# Notebook: a minibinder on a helical face of a DnaB-like domain

The most distinctive residue of this site is a methionine exposed on a target helix, a greasy patch with a histidine, an arginine and several serines and threonines close by. The target is a DNA helicase DnaB-like N-terminal domain-containing protein from Corynebacterium. Every structure and outcome below came from computation; nothing has been tested at the bench.

Target sequence: MLPEPTDAEDVLAVSREFDTEAYLLCALMWAGKDHPPSDRVCGFLQPADFFDPHHGALFGFLASRRSAGHPIDPVSLNSALSALGDEAPLPRHVGRHLLMSLSTLSVPAELVTDYADQVLGESYRRQYQAMAQAVTHAGESAREERLFDILVDHGRAQRAAWERRQSFRTRESE

Starting binder, 63 residues: MTEAERREAAQQRLIRAIARNAAAMGMDDEEIAEFARSYRYGLPKPSEEDIEEILRLRDEFRQ

In silico complex, binder last:
């Protein structure tokens, strides 16, 4: 018996402390069809950049619809997700709940690049931390003759992650 | 406007936003109540009286 019905929801509330990911999705949904910053963000970011996998799935769906010229307001997104049934990238109730939550926010489209930069920065930090854990694990468990190749593979991936992170900021200044 | 008046106005905007979107999305009473009871986006979550108002407004927006 849980002492409070909100304990699990409090964990989710911390993850939704109106974090950058939710604000980015909201800003994208309110951006118009002729909004180059939104085109850039949708073309650059990937679902894997999101900490919350439901945010990532919704982003991927939103970006695909925007690229195809389809409406991306919350009502249209809900309708399109419902039409996909079990093939939708989100469970139905999760998607509807998320879209309802995002639709109660008020985030101007002008901030889409700032929020995308923050999402990418947080993602880069998570990738760095994941690499450190993976290298430590390899040192504890991998065959000695494999250790250098494993390190090189991780180094290449992290350099690519750094270069990708910088390329977003370089184009932002233009 | 007092702080209490500002909070009430913001709460009324939340109630109306939920009702309008729920009508547009075709949500039923139970879905609306579950969403409202789990609301965590910076404003106080709707009370049970607020939920009744949301349902009433949702029906009005459908007309």
């Amino acid at each position: 018996m849980l002492p409070e019905p909100t304990d699990a929801e409090d964990v989710l509330a911390v993850s939704r402390e109106f974090d950058t990911e939710a604000y980015l999705l909201c800003a994208l949904m309110w951006a118009g069809k002729d909004h180059p910053p939104s085109d850039r963000v949708c073309g650059f970011l990937q679902p894997a950049d999101f900490f919350d996998p439901h945010h990532g799935a919704l982003f991927g769906f939103l970006a695909s619809r925007r690229s195809a010229g389809h409406p991306i307001d919350p009502v249209s997104l809900n309708s399109a997700l419902s039409a996909l049934g079990d093939e939708a990238p989100l469970p139905r109730h999760v998607g509807r709940h998320l879209l309802m939550s995002l639709s109660t926010l008020s985030v101007p489209a002008e901030l889409v690049t700032d929020y995308a930069d923050q999402v990418l920065g947080e993602s880069y930090r998570r990738q760095y931390q994941a690499m450190a854990q993976a290298v430590t694990h390899a040192g504890e468990s991998a065959r000695e003759e494999r250790l250098f190749d494993i390190l090189v593979d991780h180094g290449r991936a992290q350099r690519a992650a750094w270069e990708r992170r910088q390329s977003f900021r370089t184009r932002e200044s233009e | 406007m007092t702080e209490a008046e500002r909070r009430e106005a913001a709460q009324q905007r939340l109630i109306r936003a939920i009702a309008r979107n729920a009508a547009a999305m075709g949500m039923d009473d139970e879905e609306i109540a579950e969403f409202a009871r789990s609301y965590r986006y910076g404003l106080p979550k709707p009370s049970e009286e607020d939920i009744e108002e949301i349902l009433r407004l949702r029906d009005e927006f459908r007309q």

The methionine is M100 of the target. Around it lie H97, R96 and S101, with S103 and T104 further along, P74, V75 and N78 to one side, and D19 near the edge. In the starting model, binder helix 1 ran along M100 and T104, while helix 2 and the loop after it covered H97, S101 and F18. Each mutant was compared with the working design, which changed only when a mutant was predicted to be better.

## The first loop and helix 2, over R96, H97 and M100

The first mutant combined M27L, F35Y and G42A. Binder M27, in the loop after helix 1, lay against target R96 and M100; F35, on helix 2, covered H97, M100 and S101; G42 had no steady contact. The mutant was a much poorer predicted binder, so the starting design was kept. The model gave no reliable placement, leaving no new contacts to read. Tyrosine's added polarity may have suited the greasy patch less well, but the three mutations were not separated.

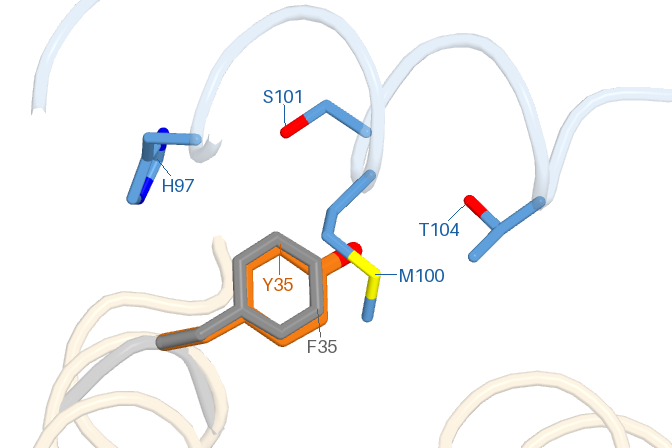
Close-up of F35Y laid onto the earlier design's pose, with target residues H97, M100, S101 and T104; the old side chain is gray, the new one orange and the target blue. The close-ups each come from a single predicted structure, whose polar contacts are dashed; some don't hold up in repeat predictions, and the text doesn't count them.

## Helix 1, along M100, S103 and T104

Next came Q11R, R20K and N21Q, all on helix 1. N21 touched M100 and hydrogen-bonded to S103; Q11 and R20 had no steady contact. The calculation favored this mutant, and all three mutations were carried forward. The pose shifted: Q21 lay against both M100 and S103, and binder M25 exchanged P74 for R96. Glutamine's extra length probably helped it span both residues, though the gain cannot be assigned to any one mutation.

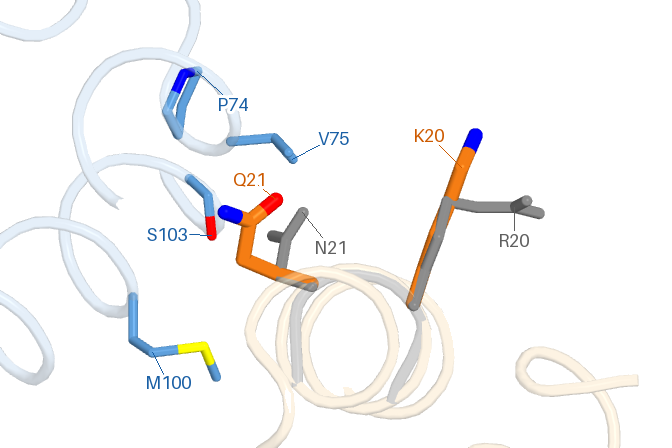
Close-up of N21Q and R20K, with the old binder laid onto the new pose and target residues P74, V75, M100 and S103 drawn.

A17I was then tried alone. A17, also on helix 1, only grazed S103. The mutant was expected to be a stronger binder, and I17 joined the working design. The new side chain covered S103 and T104, M25 moved back from R96 to P74, and binder R40 hydrogen-bonded to S15. The likely reason is size: isoleucine offers more nonpolar surface than alanine.

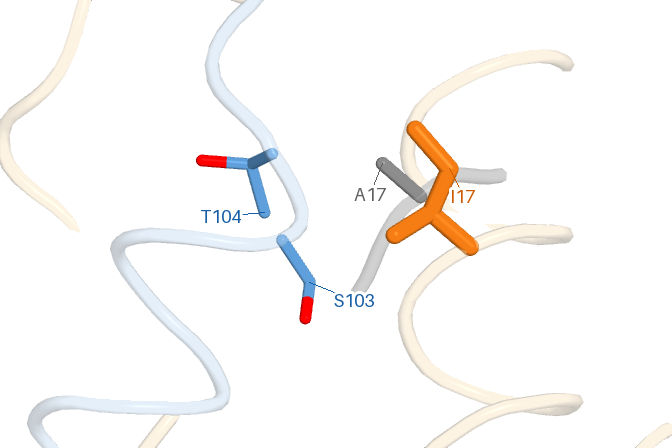
Close-up of A17I, with target residues S103 and T104.

## The second loop, near T104 and D19

A33R and L43P were made together. A33, on helix 2, had no steady contact, and L43, in the following loop, came only marginally near T104. This pair gave a better predicted binder, and both mutations were kept. Neither new residue touched the target steadily. Instead, binder R13 hydrogen-bonded to the backbone of T104, and Y41 both hydrogen-bonded to D19 and lay against it. The benefit therefore looks indirect, and the contacts do not show which mutation brought it.

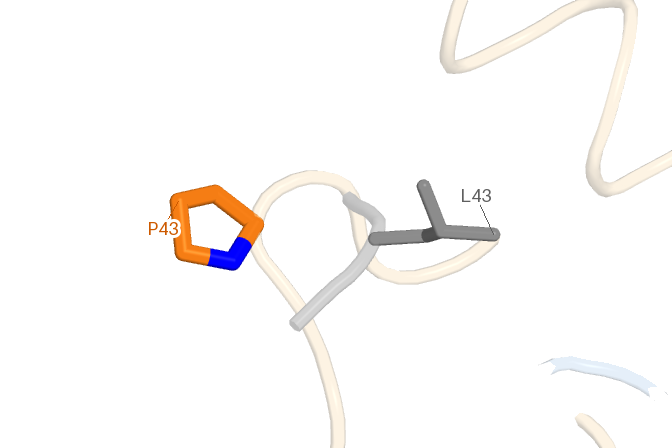
Close-up of L43P, with the old binder laid onto the new pose and no target residue close enough to be drawn.

## The aromatic position over H97 and S101

F35M tested position 35 by itself, where F35 covered H97, M100 and S101. The calculation strongly disfavored it, and F35 stayed. M35 still touched H97 and M100 but not S101. I18 gained T104, Y39 gained S101 and R40 formed a salt bridge with D52, while R13 lost its hydrogen bond to S106, S38 lost its bond to H97 and R40 left F18. Methionine is nonpolar but lacks an aromatic ring, which may be what this spot misses.

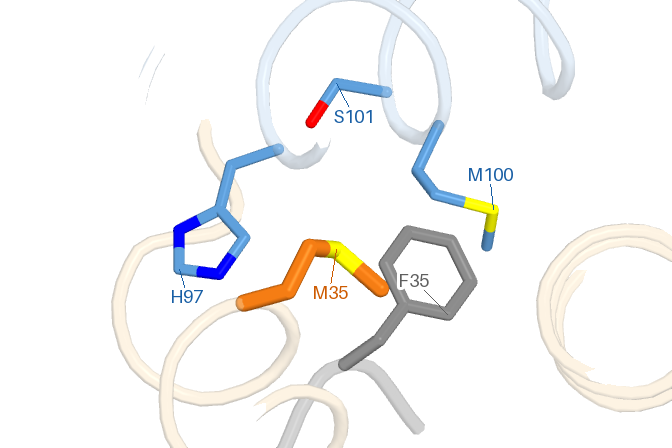
Close-up of F35M, with target residues H97, M100 and S101.

L14M and M27Q went in together. L14, on helix 1, lay against T104, and M27 against R96 and M100. The mutant was expected to be a far weaker binder, so the working design was unchanged. No trustworthy pose emerged. Polar glutamine is probably a poor partner for M100, but the contribution of L14M remains unknown.

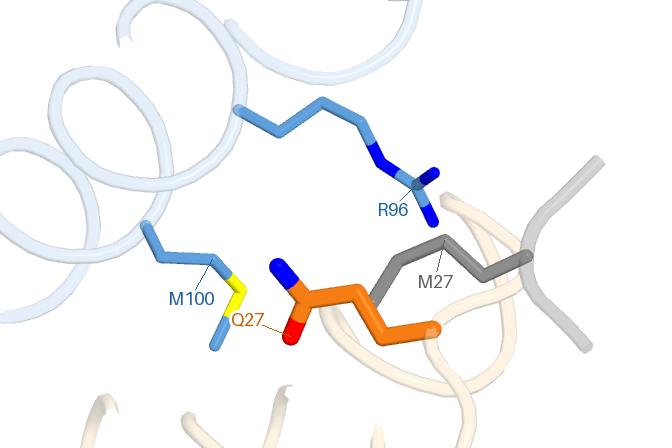
Close-up of M27Q, with target residues R96 and M100.

F35H returned to the position over H97, M100 and S101, this time with another aromatic ring. It proved a much poorer predicted binder, and F35 was retained. H35 kept all three contacts and added a hydrogen bond to H97, yet the pose shifted. Y41 gained contact with A22 and a hydrogen bond to H55, while R13 lost its bonds to T104 and S106, and Q21 its bond to S103. Histidine is more polar than phenylalanine, which may cost more here than the new bond returns.

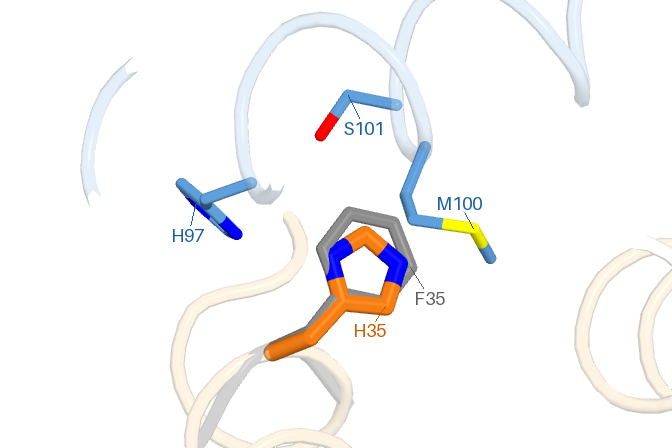
Close-up of F35H, with the old binder laid onto the new pose and target residues H97, M100 and S101 drawn.

## The tyrosine at T104

Y39A was a single mutation in the second loop, where Y39 packed against T104 and hydrogen-bonded to it. The mutant was strongly disfavored by the calculation, so Y39 remained. A39 made no steady contact. The pose shifted, Y41 reached A22, and the R13 bonds to T104 and S106 and the Q21 bond to S103 disappeared. Alanine has neither the ring nor the hydroxyl of tyrosine, a likely reason for the loss.

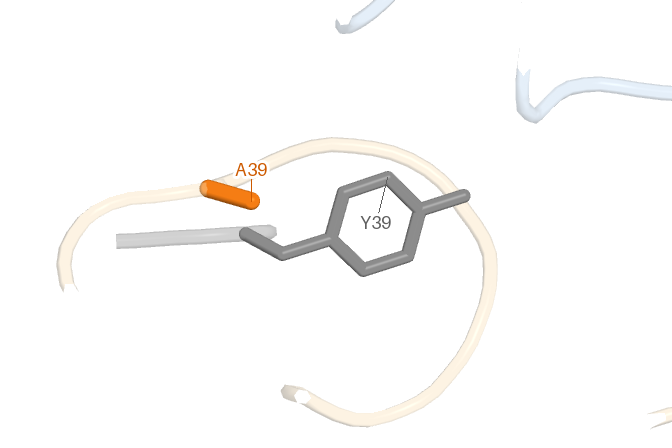
Close-up of Y39A, with the old binder laid onto the new pose and no target residue close enough to be drawn.

## Small residues and nonpolar anchors around M100

I18L, A22L and G26Q were combined. I18 lay against M100, A22 just met the same methionine, and G26, in the first loop, skimmed R96. A far weaker binder was expected, and none of the three was adopted. The model could not place it confidently. The larger side chains at A22 and G26 may have crowded a close-fitting surface, but the effects were not separated.

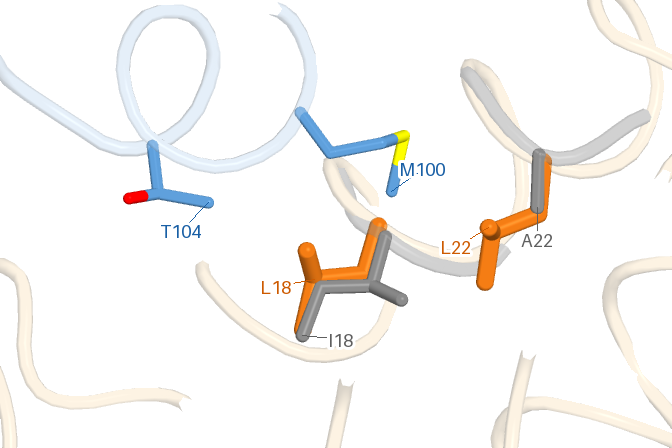
Close-up of I18L and A22L laid onto the earlier design's pose, with target residues M100 and T104.

I17V, G26Q and F35E formed the next mutant. I17 covered S103 and T104, G26 sat at the edge of R96, and F35 held its place over H97, M100 and S101. As a predicted binder it was much poorer, and the working design stood. Again the pose was unreliable. Placing glutamate's negative charge where a nonpolar ring met M100 is a plausible cause, though not an isolated one.

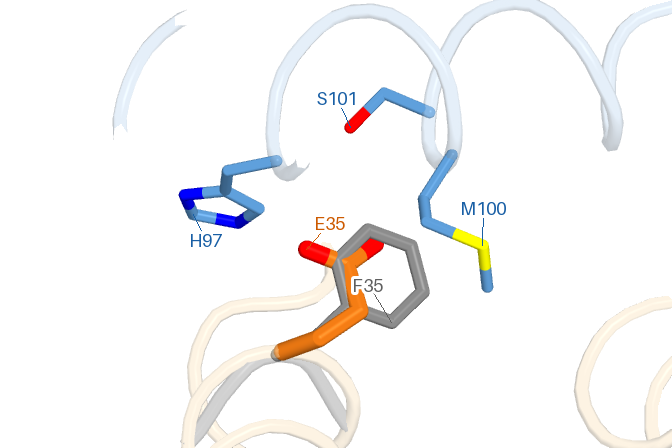
Close-up of F35E laid onto the earlier design's pose, with target residues H97, M100 and S101.

F35Y, Y39Q and Y41H changed three aromatic residues at once. F35 covered H97, M100 and S101; Y39 packed against and hydrogen-bonded to T104; Y41 hydrogen-bonded to D19 and lay against D19, Y23 and L105. The calculation disfavored the mutant strongly, and all three originals were kept. Y35 touched H97 and M100 and hydrogen-bonded to S101, including its backbone, but Q39 and H41 had no steady contacts. In the shifted pose E34 met H97, while the R13 bonds to T104 and S106 and the Q21 bond to S103 were lost. Losing the aromatic contacts at 39 and 41 probably mattered, but the shares are unknown.

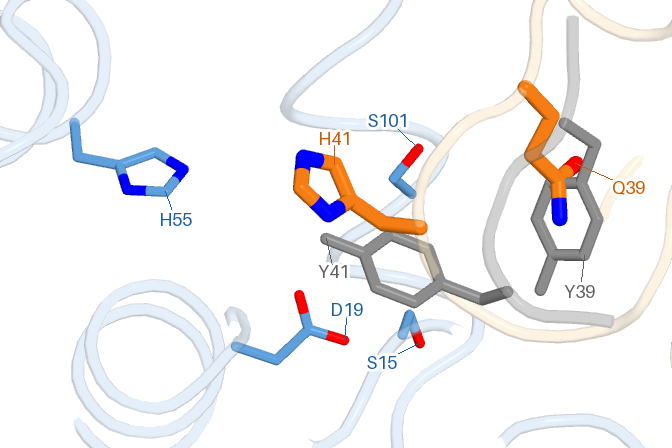
Close-up of Y41H and Y39Q, with the old binder laid onto the new pose and target residues S15, D19, H55 and S101 drawn.

I17A was paired with M25L. I17 covered S103 and T104; M25 reached P74, V75, N78, R96, L99 and M100. This mutant was expected to be a far weaker binder, and both original residues stayed. A17 had no steady contact. L25 kept V75, N78 and M100, and its backbone hydrogen-bonded to R96. The pose shifted, Y41 gained A22, and R13 and Q21 lost their hydrogen bonds to T104, S106 and S103. Both new side chains are smaller, which fits the reduced coverage.

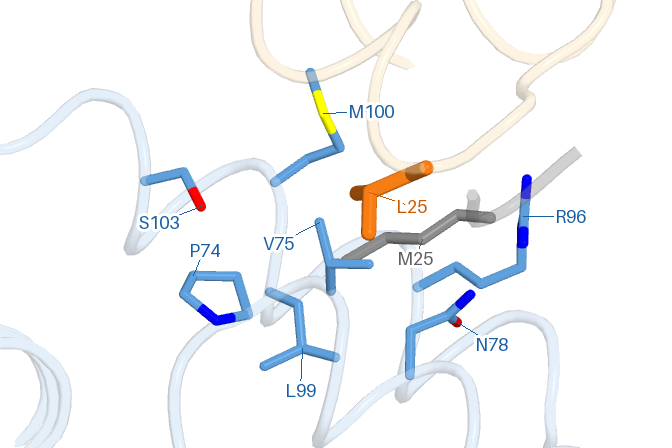
Close-up of M25L, with target residues P74, V75, N78, R96, L99, M100 and S103.

## The acid at R96 and its neighbors

E31D was joined to F35M. E31, on helix 2, formed a salt bridge with R96, and F35 covered H97, M100 and S101. The result was a much poorer predicted binder, and neither mutation was kept. D31 preserved the salt bridge and added hydrogen bonds to H97 from its side chain and backbone; M35 lost S101. I18 gained T104, Y41 gained A22 and R40 bridged to D52, while I17 left S103, R13 lost its bond to S106 and Q21 its bond to S103. F35M alone had already fared much worse, so E31D cannot be judged.

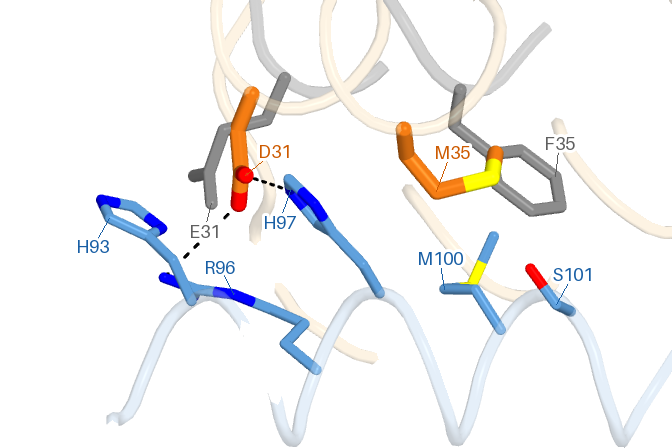
Close-up of F35M and E31D, with target residues H93, R96, H97, M100 and S101.

Q21N, R33A and E52A followed. Q21 touched M100 and S103 and hydrogen-bonded to S103; R33, on helix 2, and E52, on helix 3, had no steady contact. The calculation found the mutant about equal to the working design, which was left as it was. N21 kept M100 and the hydrogen bond but not the packing against S103. Asparagine and glutamine carry the same polar group, which may explain the similarity, although small opposing effects could be hidden.

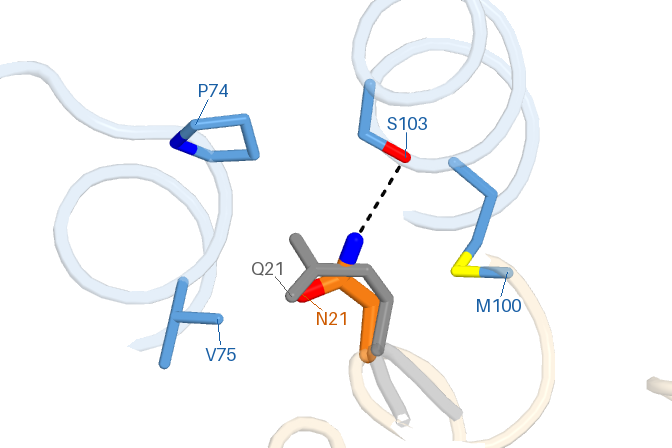
Close-up of Q21N, with target residues P74, V75, M100 and S103.

F35I was made alone, again replacing the ring over H97, M100 and S101. It was a poorer predicted binder, by a smaller margin than F35M or F35H, and F35 stayed. I35 kept H97 and M100 but lost S101. The backbone of G26 hydrogen-bonded to R96, while I17 left S103, M25 left M100 and Y41 lost its bond to D19. The missing ring is a reasonable explanation; why isoleucine fared less badly than methionine is not clear from the contacts.

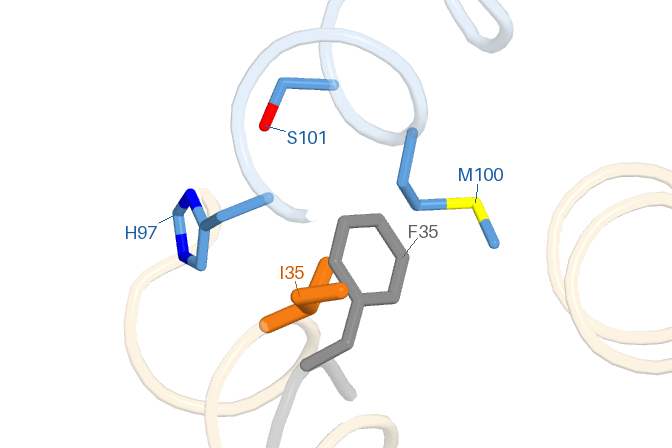
Close-up of F35I, with target residues H97, M100 and S101.

## Helix 1, from V75 to S106

R13N, A22K and A24K were introduced together. R13 hydrogen-bonded to S106 and to the backbone of T104, A22 met M100 lightly, and A24 lay against V75. The mutant was strongly disfavored, and none of its mutations was carried forward. No dependable pose was found. Two lysines would bring bulk and charge to nonpolar V75 and M100, a likely problem, but the loss of R13 may also have contributed.

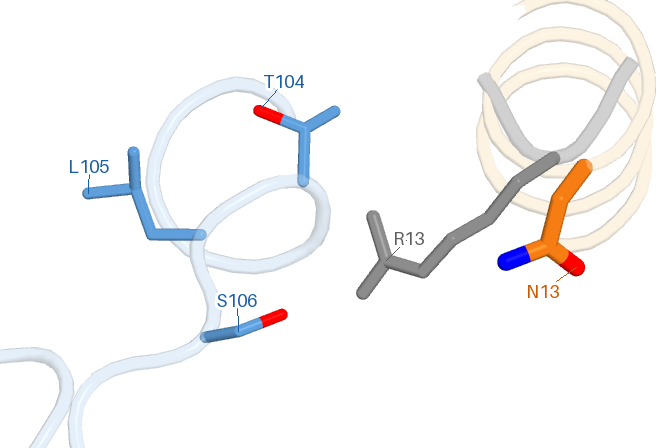
Close-up of R13N laid onto the earlier design's pose, with target residues T104, L105 and S106.

Q21F was combined with F35M. Q21 packed against M100 and S103 and hydrogen-bonded to S103; F35 covered H97, M100 and S101. This too was expected to be a far weaker binder, and the working design was kept. F21 spread over P74, V75, M100 and S103, but M25 lost V75 and M100, I17 lost S103 and M35 lost S101. The bulky ring may have displaced M25, yet F35M alone was also much worse, so Q21F has no verdict of its own.

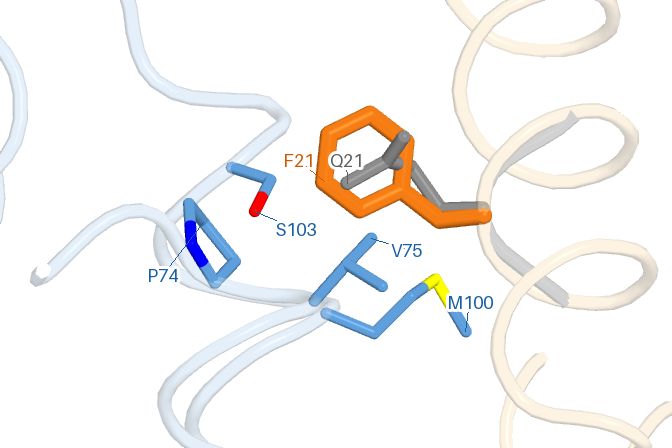
Close-up of Q21F, with target residues P74, V75, M100 and S103.

## The final complex

The best design was the one that gained A33R and L43P, which also carried Q11R, A17I, R20K and N21Q. It was a far better predicted binder than the starting design, with a confidently modeled interface.

Final binder sequence: MTEAERREAARQRLIRIIAKQAAAMGMDDEEIREFARSYRYGPPKPSEEDIEEILRLRDEFRQ

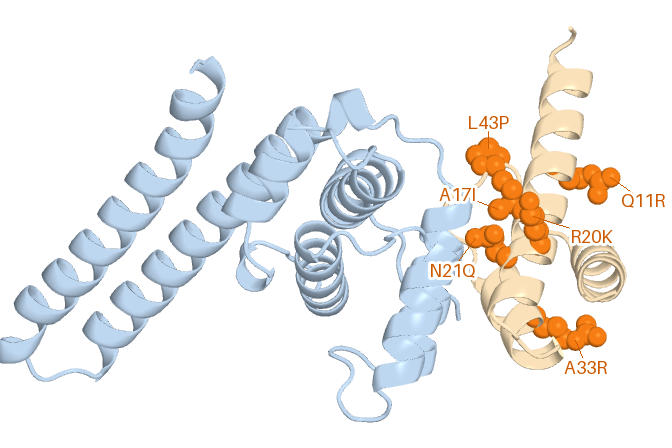
The whole final complex, with the target pale blue, the binder pale orange and the side chains that differ from the start shown as orange spheres.

## What this target wants from a binder

The predictions favor a nonpolar aromatic residue at binder position 35, over H97, M100 and S101. Phenylalanine did better than methionine, histidine or isoleucine in single mutants; tyrosine and glutamate failed only in combinations. At position 39, tyrosine is favored for T104: alanine alone was much worse.

Position 17 favors a sizable nonpolar side chain against S103 and T104, since isoleucine improved on alanine. Position 21 seems to accept either glutamine or asparagine near M100 and S103. Methionine at 25 and 27 covers much of the surface around M100 and R96, but its replacements were tested only alongside other mutations. The same doubt applies to Y41 at D19, R13 at T104 and S106, and the acid at 31 facing R96, all sensible to keep.

The predictions advise against trading the ring at 35 for a polar or non-aromatic side chain, or stripping Y39 down to alanine. Added bulk or charge at 22, 24 and 26 is best treated with caution, because it appeared only in mutants that fared much worse, never by itself.